The target is acetolactate decarboxylase from Bacillaceae.

Target sequence: MTSSIYQKSTMVALLEGVYDGTITKEELSQKGDFGLGTFQALDGEMLAVDGDFYHLREGEAVKVHSKDILPFAVMTYFKGRTEINLDKVLTQKELEQQLEANMSSKNVFYAIKVEGAFQQVKTRTVAKQNKPYPPMTKVAESQPVFELENVKGTMVGFFTPAYVAGIGVPGYHFHFIDEYKTAGGHVLDVTVEHVKISLEEKTSLELDLDNTQCFRNADLDKEDIQKEIEEVE

Starting nanobody (VHH), numbered sequentially along the chain: QVQLVESGGGLVQVGGSLRLSCVVSGSVENIERLGWYRQAPGKRREMVADILKDGVKLYAGSVKGRFTISRDNAKKTSYLQMNNVKPEDTGVYYCRLRQDQTYWGQGTQVTVSS

In silico complex, binder last:
Amino acid sequence: MTSSIYQKSTMVALLEGVYDGTITKEELSQKGDFGLGTFQALDGEMLAVDGDFYHLREGEAVKVHSKDILPFAVMTYFKGRTEINLDKVLTQKELEQQLEANMSSKNVFYAIKVEGAFQQVKTRTVAKQNKPYPPMTKVAESQPVFELENVKGTMVGFFTPAYVAGIGVPGYHFHFIDEYKTAGGHVLDVTVEHVKISLEEKTSLELDLDNTQCFRNADLDKEDIQKEIEEVE
Amino acid sequence: QVQLVESGGGLVQVGGSLRLSCVVSGSVENIERLGWYRQAPGKRREMVADILKDGVKLYAGSVKGRFTISRDNAKKTSYLQMNNVKPEDTGVYYCRLRQDQTYWGQGTQVTVSS
Repeated sequence: MTSSIYQKSTMVALLEGVYDGTITKEELSQKGDFGLGTFQALDGEMLAVDGDFYHLREGEAVKVHSKDILPFAVMTYFKGRTEINLDKVLTQKELEQQLEANMSSKNVFYAIKVEGAFQQVKTRTVAKQNKPYPPMTKVAESQPVFELENVKGTMVGFFTPAYVAGIGVPGYHFHFIDEYKTAGGHVLDVTVEHVKISLEEKTSLELDLDNTQCFRNADLDKEDIQKEIEEVE
Repeated sequence: QVQLVESGGGLVQVGGSLRLSCVVSGSVENIERLGWYRQAPGKRREMVADILKDGVKLYAGSVKGRFTISRDNAKKTSYLQMNNVKPEDTGVYYCRLRQDQTYWGQGTQVTVSS
């Protein structure tokens, strides 16, 4: 049986400053064991793998509490049906080519885990915002960026078809955590060295819209949504 | 009980180099991160570079390629080699140790002049 992807809220809502959390970490743990997202007020990055949740702020892991709330999250149950072992240095584009060679179609979703040795991982962690919340494109102008060298760890993420833009992040979206669970964030660029890839096709999406007045009043019918996603990704 | 003592700060010309040292004294076990933060006048303290327990290096994007962090475990010392310094590198540089809790040094001033 193929599990669905569960998603709380939309990427377009996040872009428009809908950063107040509506789902707890504890509730999310009942929706999957694998995923990514952000925390209340855009306070850093979330990564979940093997049922463990991580909060990444300013390039480092901090304590996660069961009642921490999230405005946006993507979760699934991950079994990693297809495994690919790579023992050579690949850029991000070359890694994506290897992934695509093992995809039956780019019109469906994939959950993707990459574990092993990385020559370089470039990350960012979005910064906590104060009300009134600015649009995410303005936040991205000052987001902290970090570079890890010769690191072992895990990338967790998804491939999302282009026609889903606005709901999700089209293409590849990864978060990283090191093997000691002390550093990581949203992946901006990567060079792998010796990794195992686990890939799982997903054909169902459960979208749980935000039911707050902020979400209801936000301008979510935008013409340049893909351009704005690229600015914050 | 745990103390961090920075040294090596001072005046440096744009494009020049400076080497900071941080000596950790006291009982330290299971170091998670040992590295450097800085605070420019009127700005928040920001991460510059860190070394994780297994020697993995982490750099802020603004210093990558110009600064190099290293650690001598026998001497319980972290080093920050600052090359090709810019005016924006001016600030107080703090040594930071994270293990069971976070410890800070008193800071050392770095001033980049033209």

All structures and binding effects described here are computed predictions, not laboratory measurements.

## Trial 1: Leu58 and Arg98

The nanobody receives phenylalanine in place of Leu58 in CDR2 and lysine in place of Arg98 in CDR3. Predicted binding is far weaker than for the starting design, which remains the current lead.

Leu58 rests against target Phe146 and Leu148, while Arg98 forms a salt bridge with target Glu60 and hydrogen-bonds to the backbone of Ala61 next to it. The variant cannot be placed reliably on the target. The ring may be too bulky, or lysine may fail to reproduce arginine's spread of hydrogen bonds.

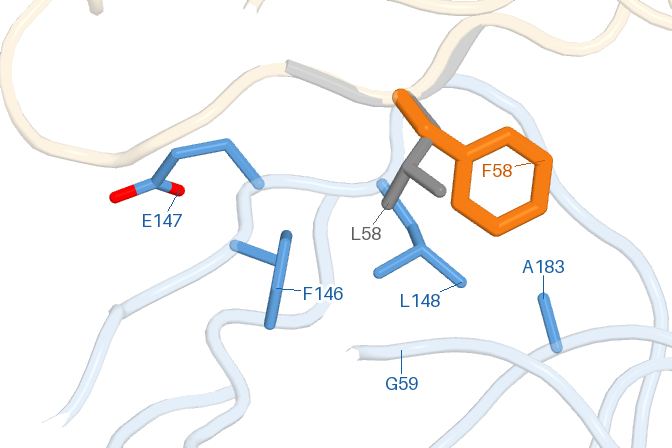
Phenylalanine in place of Leu58 near target Phe146 and Leu148, with the old side chain gray, the new one orange and target residues blue. In every panel, a dashed line is a polar contact in that particular model; the text follows the consensus of the predictions, so the two can differ.

## Trial 2: Arg33 and Asp54

With lysine in place of Arg33 in CDR1 and tryptophan in place of Asp54 in CDR2, the design underperforms the current lead badly in silico.

Arg33 pairs with target Glu60 and hydrogen-bonds to the target backbone at Gly59 and Thr182. Asp54 touches target Tyr180, close to the like charge of Glu179. Removing that repulsion could help in principle, but no dependable complex emerges, and the loss cannot be assigned to either substitution.

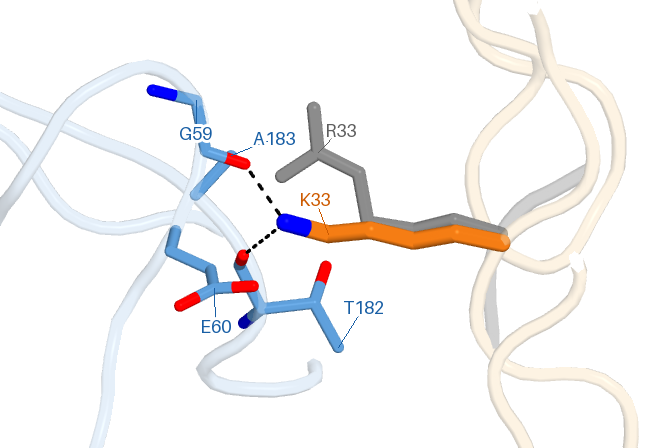
Lysine in place of Arg33, beside target Gly59, Glu60 and Thr182.

## Trial 3: Glu32 and Leu58

This trial puts glutamine in place of Glu32 in CDR1 and phenylalanine in place of Leu58. Predicted binding is again much weaker.

The binding mode is too uncertain to interpret. Glu32 only grazes target Thr182, and glutamine is a mild replacement, so suspicion falls on the phenylalanine shared with trial 1. A rigid ring plausibly fits poorly against target Phe146 and Leu148.

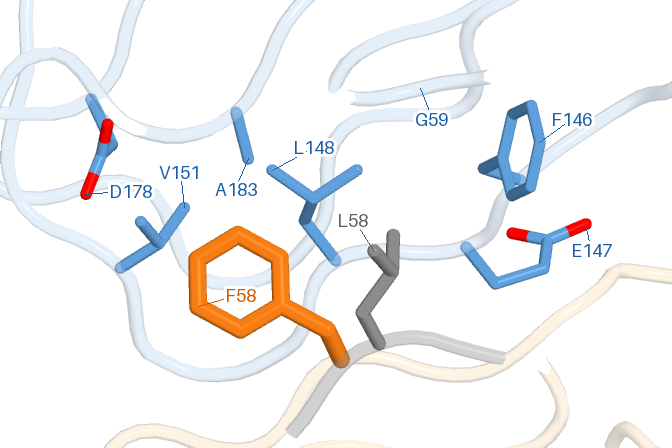
Phenylalanine in place of Leu58, among target Phe146, Leu148, Val151 and Ala183.

## Trial 4: Val56 and Leu58

CDR2 takes alanine in place of Val56 and isoleucine in place of Leu58. The pair outperforms the starting design in silico by a wide margin and becomes the current lead.

Ala56 still meets target Val151, and Ile58 still meets target Phe146 and Leu148. The differences appear elsewhere: binder Tyr37 gains a hydrogen bond to target Glu60, binder Leu52 reaches target Asp178, and binder Arg98 reaches target Thr182. Salt bridges from binder Arg33 to target Glu60 and from binder Lys64 to target Glu147 disappear. Trimming and reshaping the hydrophobic side chains may let the whole face seat better, though neither substitution can be credited alone.

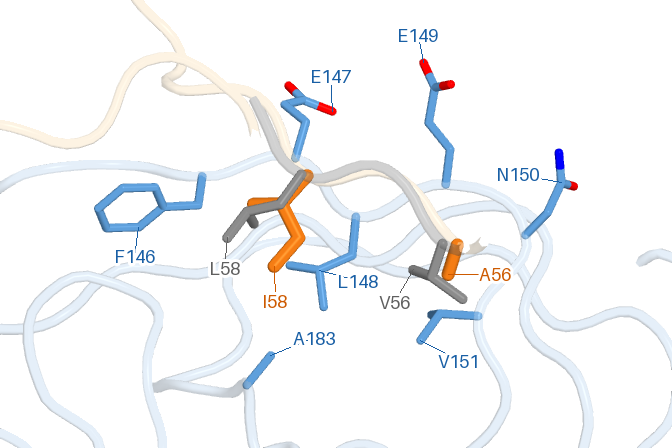
Alanine in place of Val56 and isoleucine in place of Leu58, facing target Phe146, Leu148 and Val151.

## Trial 5: Lys53 and Ile58

Glutamate in place of Lys53 and serine in place of Ile58, both in CDR2, make predicted binding far weaker than the current lead's.

Lys53 lies against target Tyr180, and Ile58 covers target Phe146 and Leu148. The variant has no trustworthy docking arrangement. Serine probably leaves the hydrophobic patch poorly covered, while glutamate would add negative charge near target Asp178 and Glu179.

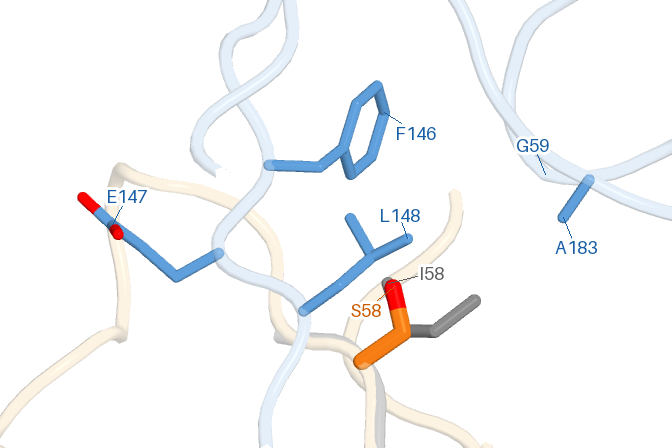
Serine in place of Ile58, opposite target Phe146 and Leu148.

## Trial 6: Ile58 and Arg96

Here serine in place of Ile58 accompanies histidine in place of Arg96 in CDR3. The design underperforms heavily in silico.

Arg96 forms a salt bridge with target Glu60, which a shorter, mostly neutral histidine is unlikely to sustain. Once more the complex is unresolved. Both Ser58 variants behave this way, suggesting a need for nonpolar bulk at that position, although each carries another potentially harmful substitution.

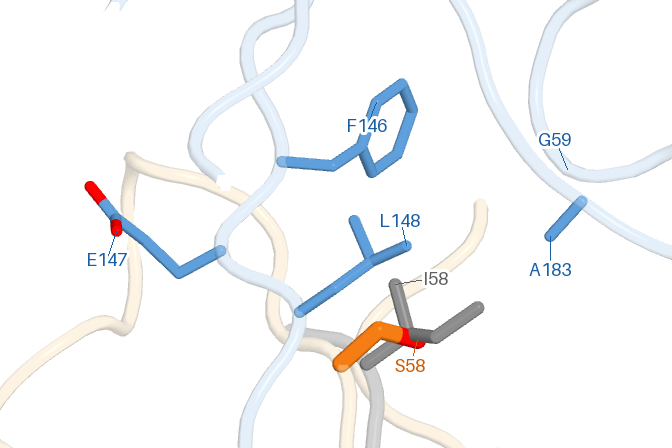
Serine in place of Ile58, with target Gly59, Phe146, Leu148 and Ala183.

## Trial 7: Lys57 and Tyr59

The substitutions are tyrosine in place of Lys57 and leucine in place of Tyr59, both in CDR2. Predicted binding weakens sharply.

These positions pair backbone to backbone with target Glu149 and Glu147, respectively, like neighboring strands in a sheet, and that pairing survives. Leu59 loses the side-chain contact with target Glu149, while Tyr57 picks one up. Binder Lys64 regains its salt bridge to target Glu147, and binder Leu52 leaves target Ala183. A ring at 57 apparently cannot stand in for the one at 59.

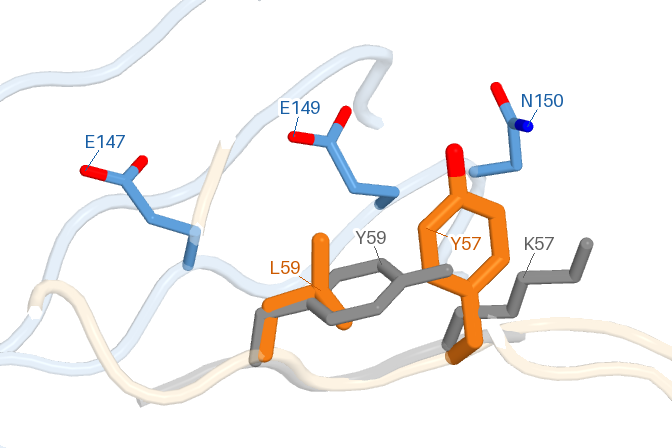
Tyrosine in place of Lys57 and leucine in place of Tyr59, along target Glu147 and Glu149.

## Trial 8: Lys53 and Arg96

A variant with proline in place of Lys53 and lysine in place of Arg96 underperforms the current lead in silico.

Pro53 keeps the contact with target Tyr180 and adds Thr182, and Lys96 preserves the salt bridge to target Glu60. Binder Ala60 also reaches target Phe146. However, binder Glu32 and Arg98 withdraw from target Thr182, and binder Arg33 from target Glu60. A stiffer CDR2 or the shorter side chain at 96 could be shifting these neighbors.

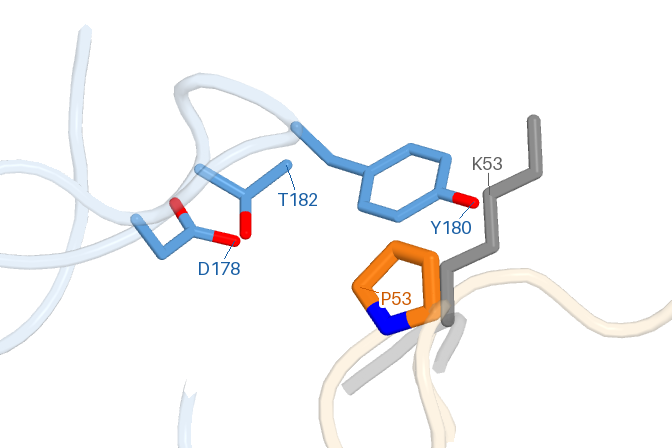
Proline in place of Lys53, near target Asp178, Tyr180 and Thr182.

## Trial 9: Glu32 and Lys57

Tyrosine goes in place of both Glu32 and Lys57, and predicted binding is weaker.

Tyr32 retains the contact with target Thr182 and extends to Tyr180. Tyr57 keeps its backbone bond to target Glu149 and also leans on that residue, while binder Asp54 gains a hydrogen bond to the backbone of target Lys152. These added contacts do not explain the decline, a useful warning against judging an interface by how much it touches.

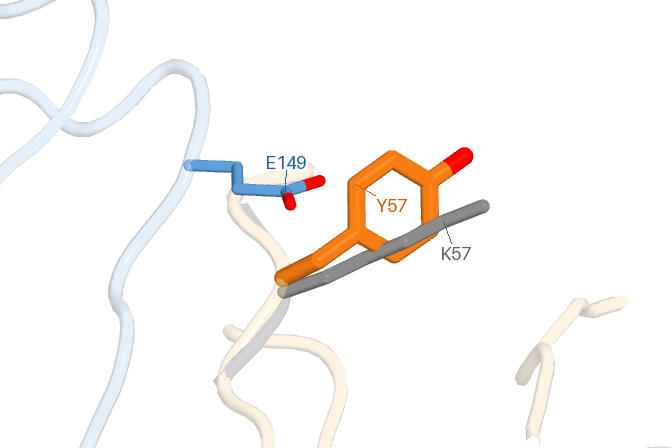
Tyrosine in place of Lys57, next to target Glu149.

## Trial 10: Lys53 and Asp54

Next come methionine in place of Lys53 and isoleucine in place of Asp54. In silico, the result greatly underperforms the current lead.

Both positions touch target Tyr180 before and after, and only the contact between binder Arg98 and target Thr182 is lost. That hardly accounts for so large a drop. Possibly adjacent hydrophobic residues suit this loop poorly, or the branched isoleucine strains its turn.

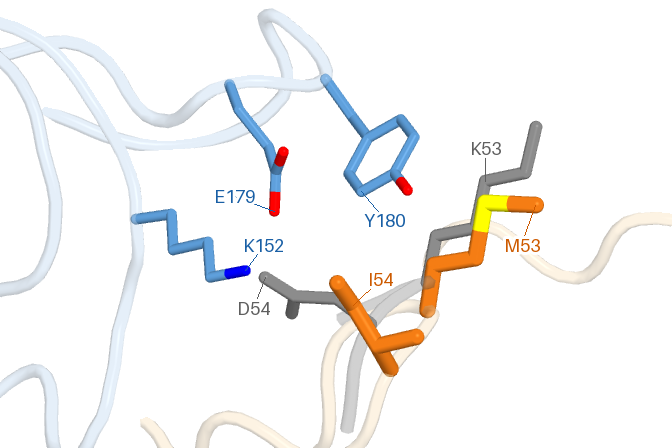
Methionine in place of Lys53 and isoleucine in place of Asp54, near target Lys152, Glu179 and Tyr180.

## Trial 11: Leu52 and Tyr59

With glutamate in place of Leu52 and histidine in place of Tyr59 in CDR2, predicted binding is much weaker.

Leu52 lies against target Asp178 and Ala183. Glu52 instead touches target Tyr180 and brings its negative charge close to Asp178, a likely penalty. His59 keeps the backbone pairing with target Glu147 but trades packing against Glu149 for a hydrogen bond. Among other shifts, binder Met47 engages target Glu58, while binder Arg33 and Tyr37 lose contacts with target Glu60. Both repulsion and the missing tyrosine may contribute.

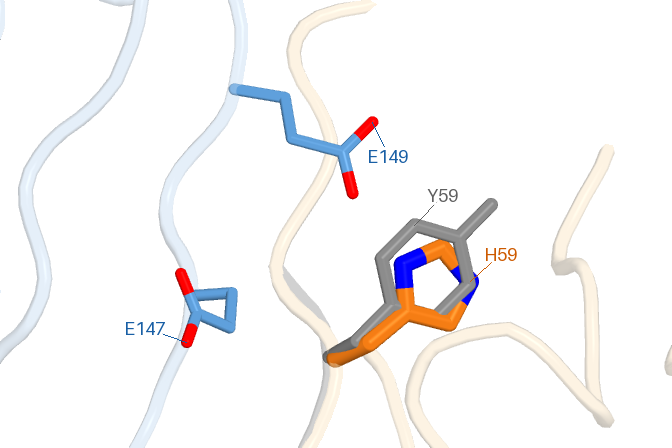
Histidine in place of Tyr59, beside target Glu147 and Glu149.

## Trial 12: Glu32 and Lys53

This design carries tyrosine in place of Glu32 and valine in place of Lys53. It underperforms in silico.

Position 32 still touches target Thr182 and position 53 still touches target Tyr180, but binder Arg98 loses its contact with target Thr182. Every replacement of Lys53 so far accompanies a decline. Its positive charge may be useful near this acidic surface, although it is never changed alone.

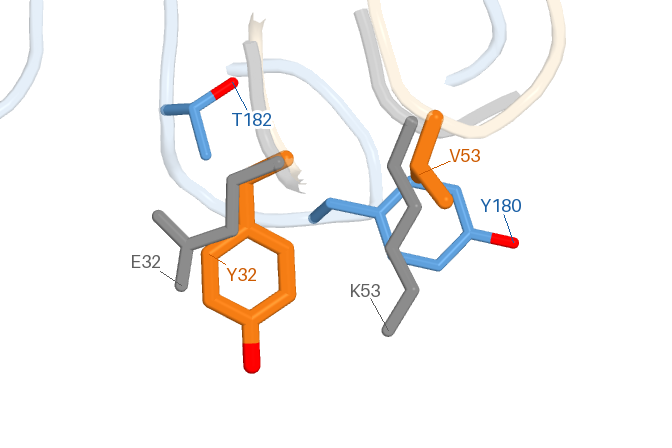
Tyrosine in place of Glu32 and valine in place of Lys53, by target Tyr180 and Thr182.

## Trial 13: Glu32 and Arg33

CDR1 takes leucine in place of Glu32 and lysine in place of Arg33. Predicted binding is stronger, and this design becomes the current lead, retaining Ala56 and Ile58.

Leu32 keeps the contact with target Thr182 without carrying a negative charge. Lys33 preserves arginine's hydrogen bonds to the target backbone at Gly59 and Thr182 but no longer lies against Glu60. Binder Tyr37 switches from target Glu60 to the backbone of Glu58 and Gly59.

There are apparent costs: binder Glu46 approaches the like charge of target Glu58, and binder Leu52 and Ile58 lose touch with target Ala183 and Phe146, respectively. Removing an acid and rearranging the hydrogen bonds may outweigh them. Since Lys33 is acceptable here, Trp54 becomes the likelier problem in trial 2, though the surrounding sequence differs.

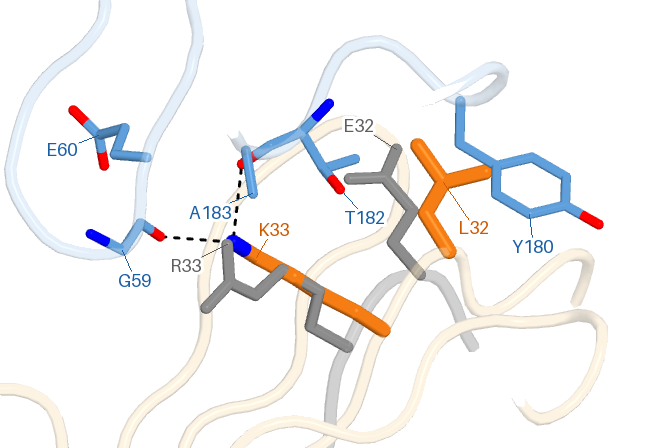
Leucine in place of Glu32 and lysine in place of Arg33, facing target Gly59, Glu60 and Thr182.

## Trial 14: Ala56 and Lys57

Serine in place of Ala56, together with tyrosine in place of Lys57, gives a design that underperforms the current lead by a large margin in silico.

The contact with target Val151 and the backbone bond to target Glu149 both persist, so the contacts offer no explanation. A hydroxyl may be costly to bury against valine. Tyr57 is also suspect, since all the designs containing it fall behind.

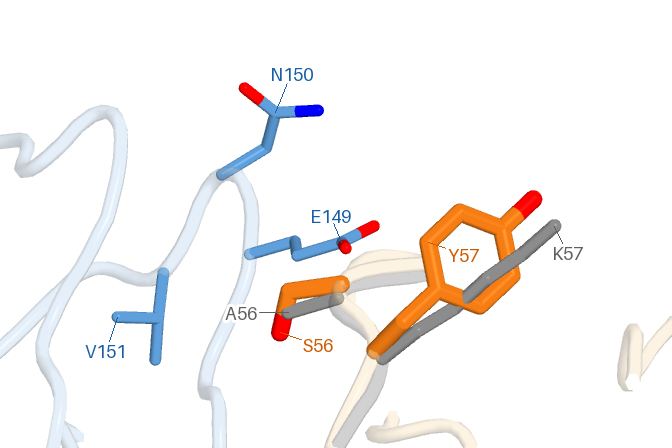
Serine in place of Ala56 and tyrosine in place of Lys57, along target Glu149, Asn150 and Val151.

## Trial 15: Leu32 and Leu52

Isoleucine goes in place of both Leu32 and Leu52. Predicted binding is essentially unchanged, and the current lead stays.

Ile32 touches target Thr182, and Ile52 touches target Asp178 and Tyr180, just as the leucines do. Binder Tyr37 and Asp54 lose hydrogen bonds to target Glu58 and Tyr180, respectively, and binder Arg98 leaves target Thr182, with little net effect. Both substituted positions seem to tolerate different branching in an aliphatic side chain.

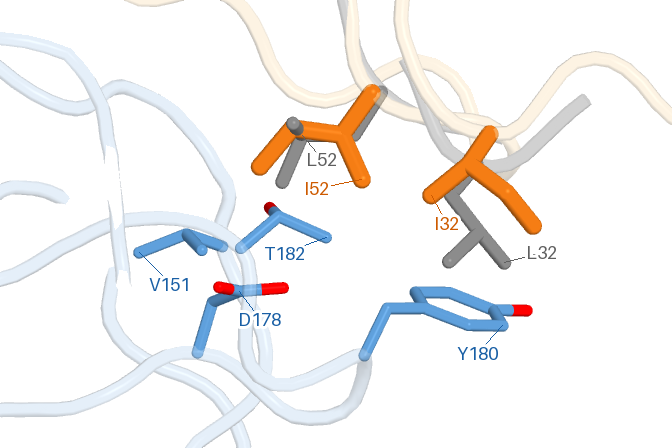
Isoleucine in place of Leu32 and Leu52, near target Asp178, Tyr180 and Thr182.

## Trial 16: Asp54 and Lys57

With glycine in place of Asp54 and leucine in place of Lys57, the design roughly matches the current lead in silico and is not carried forward.

Gly54 gives up a hydrogen bond and most contact with target Tyr180, but escapes the repulsion from Glu179. Leu57 maintains the backbone pairing with target Glu149. Binder Lys33 gains a salt bridge to target Glu60, while binder Tyr37 loses its bonds to the target backbone. Gains and losses plausibly cancel.

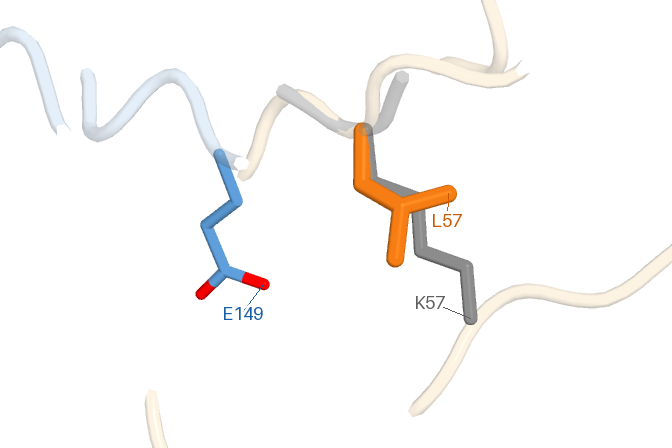
Leucine in place of Lys57, beside target Glu149.

## Trial 17: Asp50 and Lys57

CDR2 receives histidine in place of Asp50 and arginine in place of Lys57. Predicted binding is weaker, so neither is kept.

Position 50 only brushes target Gly59 in either form, and Arg57 retains the backbone bond to target Glu149. Binder Lys33 gains a salt bridge to target Glu60, and binder Lys64 settles against target Glu149. However, binder Tyr37 loses its hydrogen bonds to target Glu58 and Gly59, and binder Asp54 its bond to target Tyr180. The effect may be indirect, since similar losses are tolerated in trial 16.

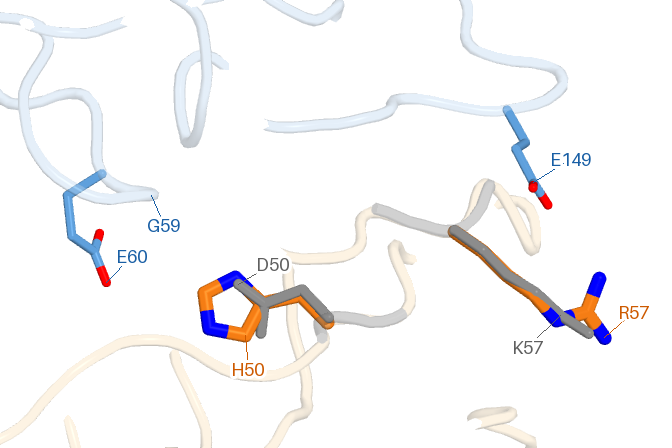
Histidine in place of Asp50 and arginine in place of Lys57, with target Gly59, Glu60 and Glu149.

## What the target asks of a binder

The best design overall comes from trial 13. It carries Leu32, Lys33, Ala56 and Ile58, and its predicted binding is far stronger than the starting nanobody's.

Final sequence: QVQLVESGGGLVQVGGSLRLSCVVSGSVENILKLGWYRQAPGKRREMVADILKDGAKIYAGSVKGRFTISRDNAKKTSYLQMNNVKPEDTGVYYCRLRQDQTYWGQGTQVTVSS

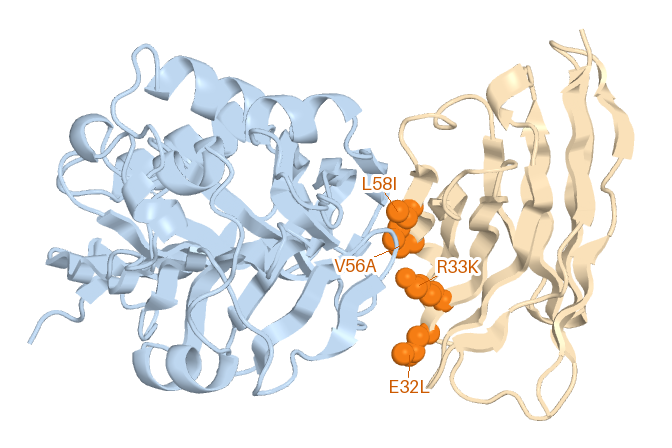
The final complex, with the target pale blue, the binder pale orange and side chains that differ from the start as orange spheres.

The predictions favor a binder that pairs its backbone at positions 57, 59 and 61 with target Glu149, Glu147 and Val145. Beside this strand they favor compact hydrophobic side chains, with Ala56 against target Val151 and Ile58 against target Leu148, and they favor keeping Tyr59 against target Glu149.

The surrounding target surface is acidic. In the modelled complex, binder Arg44, Arg96 and Lys64 pair with target Glu58, Glu60 and Glu149, respectively, while binder Lys33, Tyr37 and Arg98 hydrogen-bond to the target backbone. Near target Asp178 to Thr182, the predictions favor leucine or isoleucine at binder positions 32 and 52 and lysine at 53. Glycine at 54 with leucine at 57 is tolerated.

They disfavor designs with phenylalanine or serine at 58, serine at 56, tyrosine at 32 or 57, glutamate at 52 or 53, or a bulky hydrophobic residue at 54. Because the substitutions come in pairs, these individual preferences remain inferences. Overall, close fit and compatible charge appear to matter more to predicted binding than added contacts or any single salt bridge.